How do you hold on to a protein surface where greasy side chains, bare backbone and positive charges lie side by side? Each asks for different chemistry, and a binder has to supply it within a small space. That is our problem on a bacterial SRPBCC family protein, and our binder is a nanobody. All structures and binding outcomes here come from computation, and none has been measured.

The target: MRRYIHETVVSTPPESLFRAITELTHWPRWDPELESIEHDGALAPGTRFFLTPRGGPRVRMSIEKAEAPSCFSDLSHLPLATLRTVHEFHPVPGGGTRVRLTLEVFGPLGFLWDRLLVRKQAAGAEAQTRAFVRHVEQRS

The starting nanobody: EVQLVESGGGQVETGGSLRLSCQASGSLSSFAAMAWFRQRPGKEREFVATIMLSDGSTTYGSSVKGRFTISRDNAKSTVYLQMNSLKPEDTAVYYCYALRLLRGSWGQGTQVTVSS

Here is the predicted structure of the unmutated complex.
Amino acid sequence: MRRYIHETVVSTPPESLFRAITELTHWPRWDPELESIEHDGALAPGTRFFLTPRGGPRVRMSIEKAEAPSCFSDLSHLPLATLRTVHEFHPVPGGGTRVRLTLEVFGPLGFLWDRLLVRKQAAGAEAQTRAFVRHVEQRS
Amino acid sequence: EVQLVESGGGQVETGGSLRLSCQASGSLSSFAAMAWFRQRPGKEREFVATIMLSDGSTTYGSSVKGRFTISRDNAKSTVYLQMNSLKPEDTAVYYCYALRLLRGSWGQGTQVTVSS
């Protein structure tokens, strides 16, 4: 199992961040690696949805946890591996929000997917988080 | 649509050697990785070895490290598993696996039987 954690502090309230991260069909608006999301709006644990990265193919996804306003967790079902992506939003003293992104890959080929994909996603976490927050702030 | 054909299985005595082959349809350069898995009697399919086709780096399962070697021949579009110092617990169906983009493909498997 390999885990990557990225944190940054932003001025955006946790409620705004949580609302935006749970608008799954809007993810391509701030994540340039995504072409589309197919999601019916349900947020219950176990809800399935589909993510199509640019260049395909379509990836099977499920929601692991959606606990407003502090946590959204999803699972990417890769060949012989699972990638868990956790967004956490916690208030900090002084009025900001700590945004934590955790990427965790496991399964029989977890080490392979770490080398092929997840390391690169983790290396881009700061830029992705800034793009996400900018997207949220432009809506408010 | 990737086709994988394993060969080289058979029966061998404890301490013996076998070489498995997996021939892929198309060029190996089109894959991110190729791997071997095995399913021992009454067990779930388990990882044996993998090779990253971009740089040739290899990774092995702990039970086979030092005894098994994965390699490739790009001209023949083939990946090999050299199995040395075989033990009865290596008895399994061995499966070739190829990963292209986000899609994995399996071969049909080849039986390896190690007698005591």

Residues are numbered sequentially along each chain, without an antibody scheme. Every edit is in the binder, and each variant is compared with the reference, the best design so far.

## Variant 1: G104R

We begin in CDR3, where G104R replaces a flexible glycine with a long, positive side chain. The starting design cannot be placed reliably on the target, so its contacts are unknown. For this variant, the predicted strength of binding shrinks. Its placement is uncertain too, leaving no contacts to explain the loss.

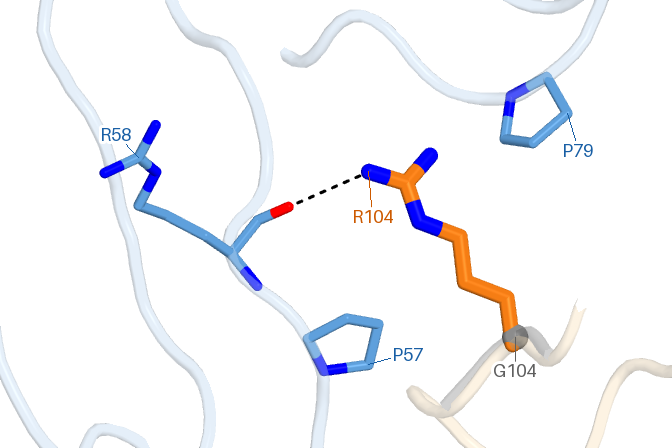
G104R near target P57, R58 and P79, with the old binder laid onto the new pose, the old side chain gray, the new one orange and target residues blue. Only one of the repeated predictions is pictured each time, with dashes for its possible hydrogen bonds; a bond that most other predictions lack is treated as absent in the text.

## Variant 2: R103Y

Next door, R103Y trades a positive charge for an aromatic ring. The modelled grip is about as tight as before. There is still no dependable pose to interpret, and the reference stays.

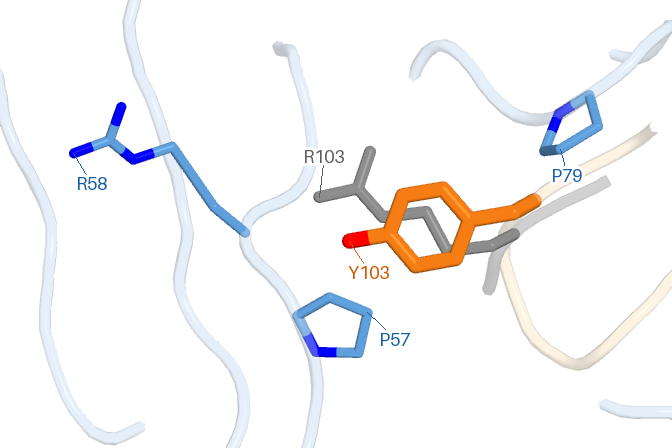
R103Y with target P57, R58 and P79.

## Variant 3: A33N

In CDR1, A33N puts a polar amide where a methyl group was. Here's what it does to this binder: it lowers predicted affinity. The position may prefer something small or nonpolar, though without a trustworthy structure that is a guess.

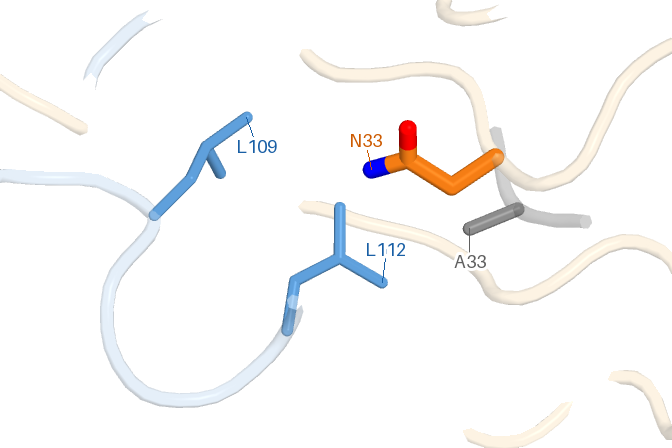
A33N with target L109 and L112.

## Variant 4: D55W

In CDR2, D55W exchanges a small acid for the largest aromatic side chain. Relative to the reference, the computed interaction is neither clearly stronger nor weaker. The pose remains unsettled, and we keep the aspartate.

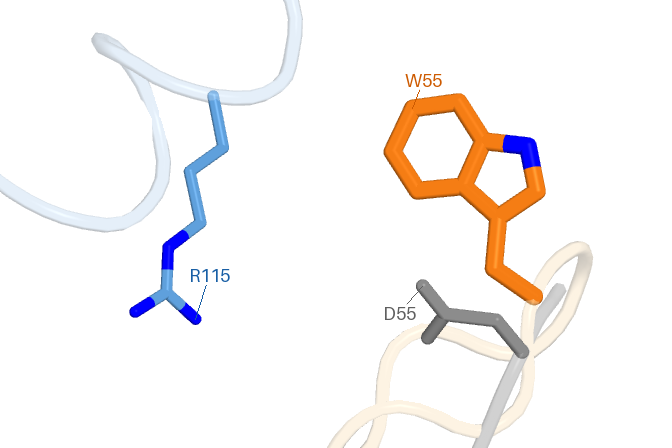
D55W with target R115.

## Variant 5: L99N and L102S

Back in CDR3, L99N and L102S turn two leucines polar. Predicted binding heads downward. Losing hydrophobic surface is a plausible cause, but we have no reliable contacts and cannot separate the edits.

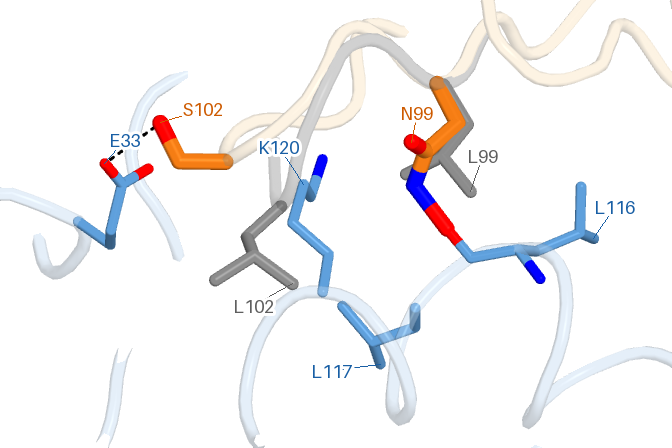
L99N and L102S near target E33, L116, L117 and K120, with the old binder laid onto the new pose.

## Variant 6: A32L and L99F

A32L in CDR1 and L99F in CDR3 both add hydrophobic bulk. The expected strength of binding falls. Either side chain could be too large, but the complex is too uncertain to tell. The starting design remains the reference.

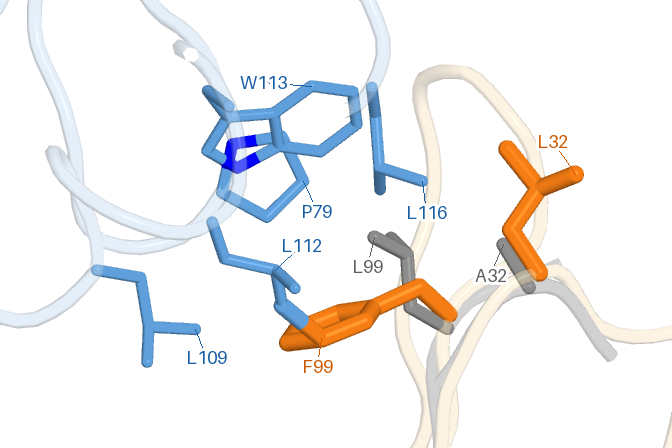
A32L and L99F with target P79, L109, L112, W113 and L116.

## Variant 7: T59N

T59N replaces a branched CDR2 threonine, whose partners are unknown, with asparagine. This variant's predicted grip is tighter than before. We now have a credible pose, with binder N59 resting against the helical target residue F111. An amide can lie flat on an aromatic ring, which may help, although that contact alone hardly explains why the whole binder settles. T59N is carried forward.

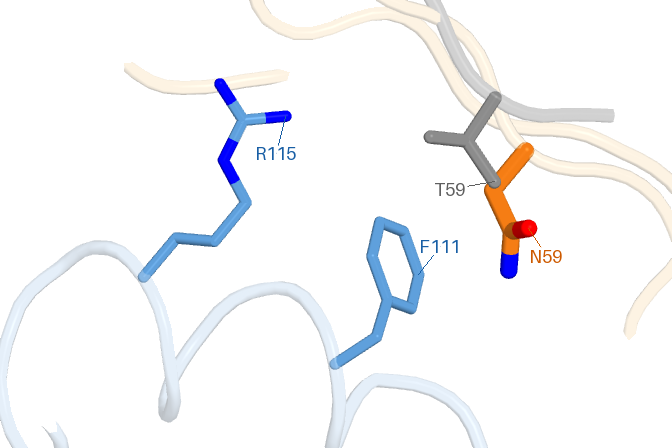
T59N with target F111 and R115.

## Variant 8: Y97W and L101R

Two CDR3 edits come together, Y97W and L101R. In the reference, the tyrosine touches target L80 and L109, and the leucine touches target P57. The pair makes the modelled interaction stronger. Binder W97 keeps the tyrosine's partners and reaches target L112, while binder R101 only grazes the proline. The larger ring may cover the leucine patch better, but neither edit can take the credit alone. Both enter the reference.

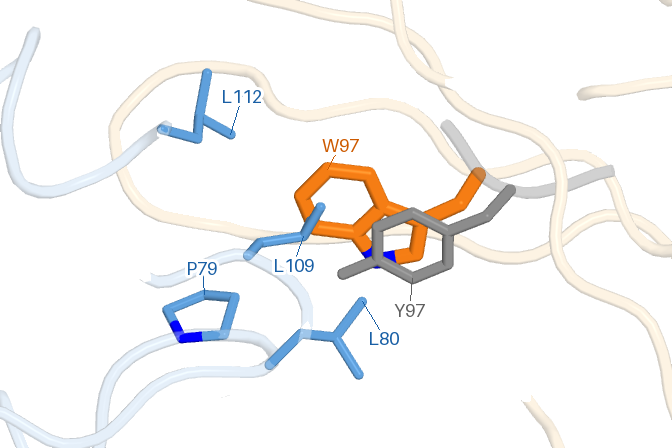
Y97W with target P79, L80, L109 and L112.

## Variant 9: W97F

W97F trims the ring that lies against target L80, L109 and L112. This leaves predicted affinity about unchanged. The phenylalanine loses L112, but elsewhere binder R101 gains a hydrogen bond to the backbone of target G56, and binder L102 meets target P53. Those gains may offset the loss, or the extra reach may matter little. We keep W97.

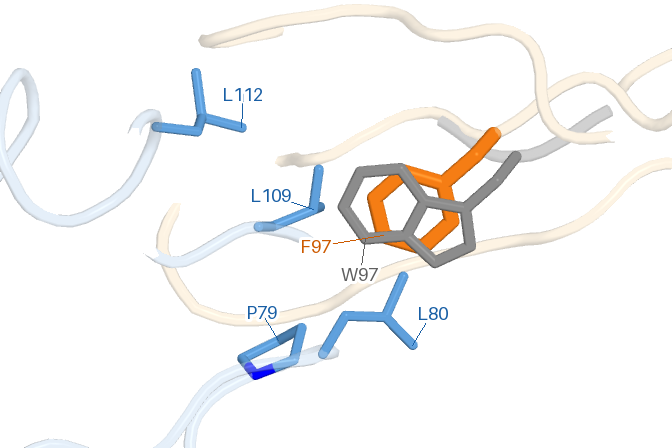
W97F with target P79, L80, L109 and L112.

## Variant 10: N59F

N59F places an aromatic ring where asparagine meets target F111. Relative to the reference, the computed interaction is much the same. The ring touches both F111 and target R115, so a wider contact need not bring a benefit. Perhaps either flat group serves against F111. N59 stays.

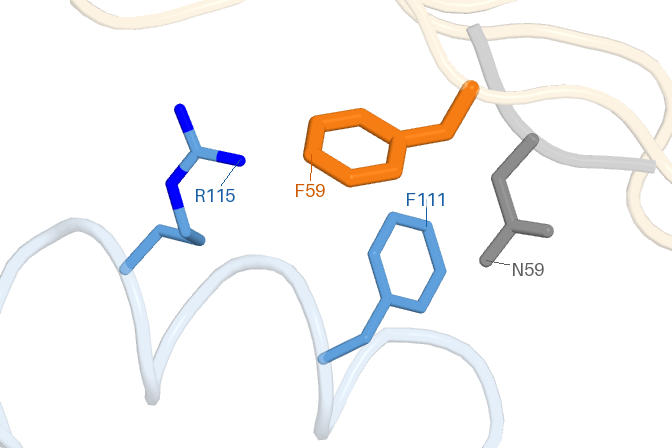
N59F with target F111 and R115.

## Variant 11: D55E and L99R

D55E lengthens the CDR2 acid that forms a salt bridge with target R115. Alongside it, L99R replaces the CDR3 leucine nestled against target P79 and W113. Predicted binding drops steeply, and the binder no longer has a dependable pose. Forcing a charge into a hydrophobic contact is the likelier cause, since position 55 has already tolerated tryptophan, but the edits are not tested apart. Neither is kept.

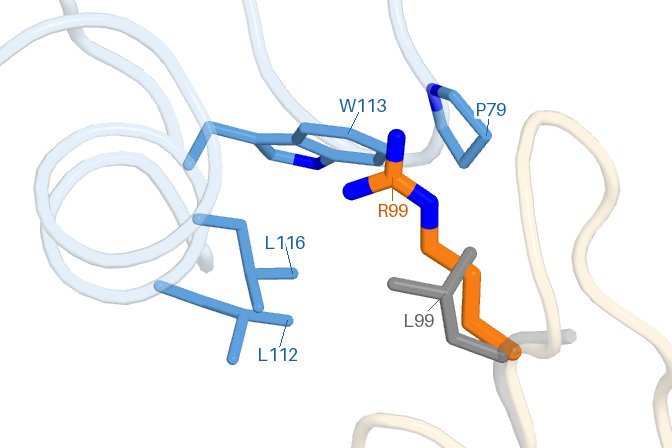
L99R near target P79, L112, W113 and L116, with the variant laid onto the earlier design's pose.

## Variant 12: L102F

L102F enlarges a CDR3 leucine that contacts target P57 and W113. For this variant, the predicted strength of binding grows. The phenylalanine holds those partners and adds P53, V59 and L78 on the target's strands, while binder R101 gains a hydrogen bond to the backbone of target G56. The ring probably fills a hydrophobic hollow that leucine only partly occupies. L102F joins the reference.

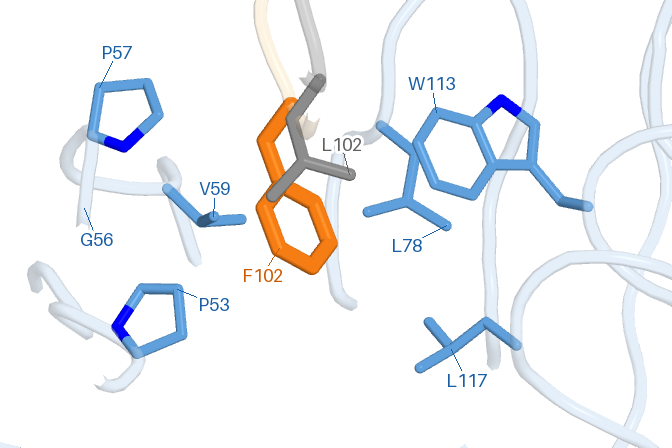
L102F with target P53, G56, P57, V59, L78, W113 and L117.

## Variant 13: D55R

D55R reverses the charge of the binder residue paired with target R115. The modelled grip is no tighter or looser to speak of. The salt bridge is gone, and the arginine finds no lasting partner. That bridge apparently contributes little, as is common when water competes for both charges. D55 is retained.

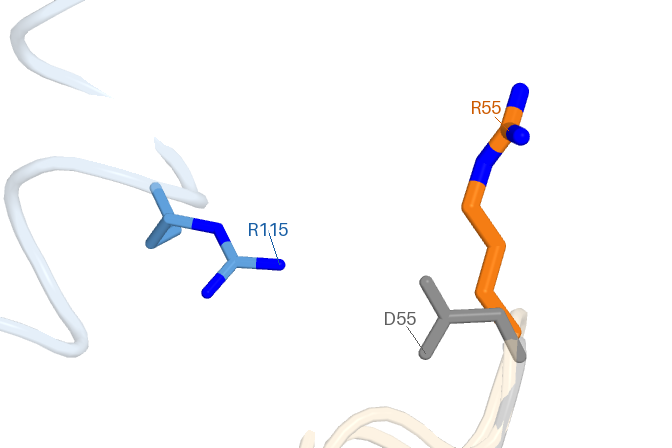
D55R with target R115.

## Variant 14: R101L

R101L restores the original leucine, removing an arginine that now hydrogen-bonds to the backbone of target R54 and G56. The edit lowers expected affinity. Leucine leans on target P57, but its side chain cannot make those bonds, and binder F102 loses touch with target P53. This suggests that arginine secures the target loop and helps seat the neighbouring ring. R101 stays.

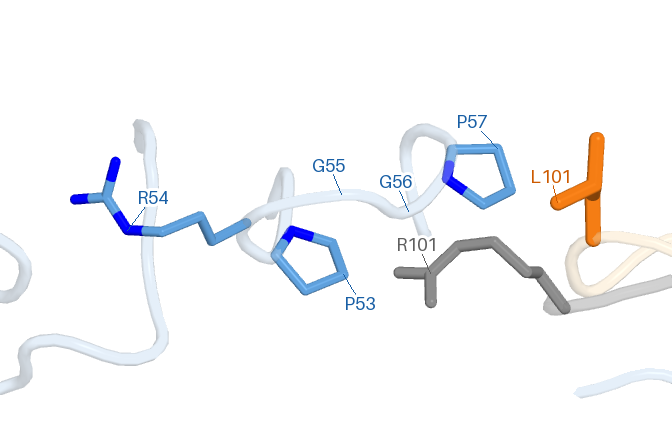
R101L with target P53, R54, G55, G56 and P57.

## Variant 15: G104D

G104D gives an acidic side chain to the CDR3 glycine that just brushes target P79. Relative to the reference, the predicted interaction is stronger. The aspartate makes fuller contact with P79. It may also restrain the binder's loop or complement this arginine-bearing site, and a charge effect would fit the earlier loss with G104R. We carry G104D forward.

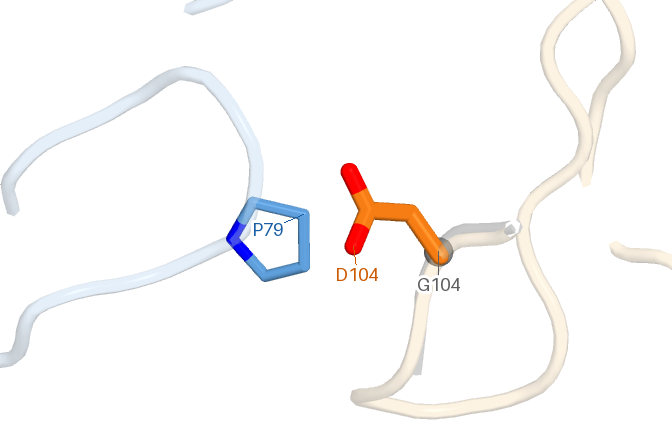
G104D with target P79.

## Variant 16: F102Y

F102Y adds a hydroxyl to the ring lodged among target P53, P57, V59, L78 and W113. Computed binding shows no clear move in either direction. Tyrosine keeps the same partners, so the ring itself seems to do the work. The reference keeps F102.

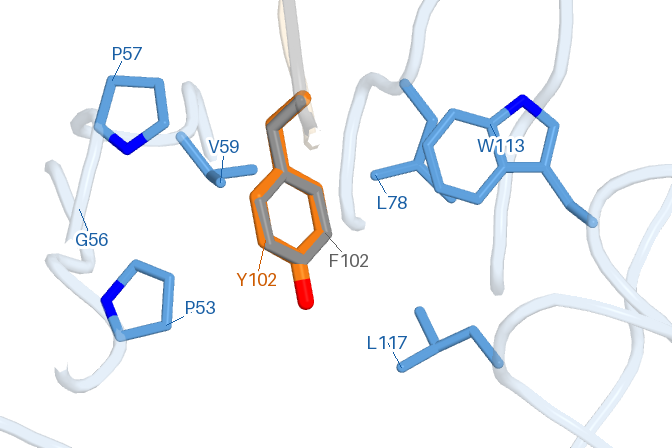
F102Y with target P53, G56, P57, V59, L78, W113 and L117.

## Variant 17: R101D

R101D puts a short acid in place of the arginine bonded to the backbone of target R54 and G56. The predicted strength of binding shrinks sharply. Aspartate only skims target P57, and binder F102 loses target P53, V59 and L78. A carboxylate cannot donate hydrogen bonds and may be repelled by backbone carbonyls, which could explain why it disturbs the neighbouring ring more than leucine does. The edit is dropped.

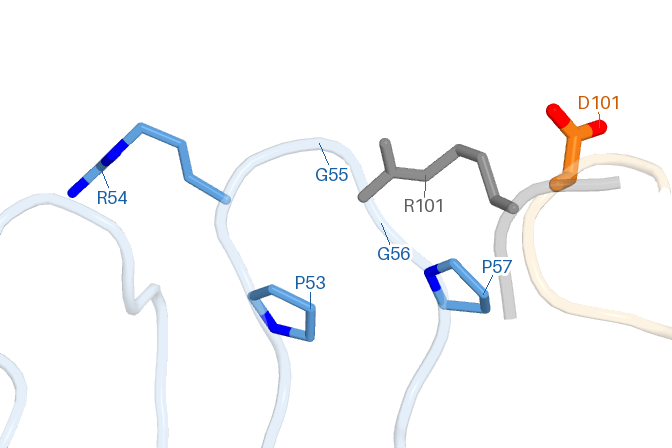
R101D with target P53, R54, G55, G56 and P57.

## What this target asks of a binder

The best design overall carries T59N, Y97W, L101R, L102F and G104D. It has a confidently modelled interface and is predicted to bind far better than the start.

Its sequence: EVQLVESGGGQVETGGSLRLSCQASGSLSSFAAMAWFRQRPGKEREFVATIMLSDGSTNYGSSVKGRFTISRDNAKSTVYLQMNSLKPEDTAVYYCWALRRFRDSWGQGTQVTVSS

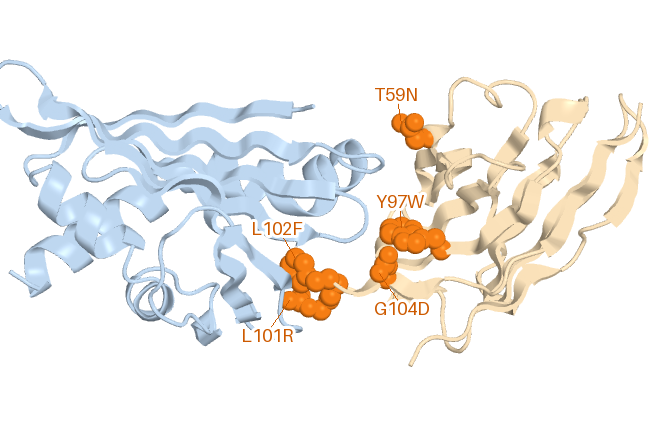
The final complex, with the target pale blue, the binder pale orange and side chains that differ from the start as orange spheres.

The predictions favor broad hydrophobic coverage, led by CDR3. That means phenylalanine or tyrosine at binder position 102, between the target's strands and W113, and tryptophan or phenylalanine at 97, over target L80 and L109. Binder L99 covers target P79 and W113. Around them, the binder's framework residues F37, F47 and W106 meet target L80, L109 and F111, while its A32, A33 and M52 lie along the target helix at L112 and L116.

Among polar residues, the predictions favor arginine at binder position 101 to bond with the target loop's backbone, and aspartate at 104 beside target P79. Position 59 takes asparagine or phenylalanine against target F111. The salt bridge from binder D55, by contrast, appears dispensable.

They argue against an acid at binder position 101 in particular, and also against leucine there, arginine at 104 and asparagine at 33. Leucine is the safest choice at 99, since every variant that replaces it fares worse in the predictions, though always in company with another edit.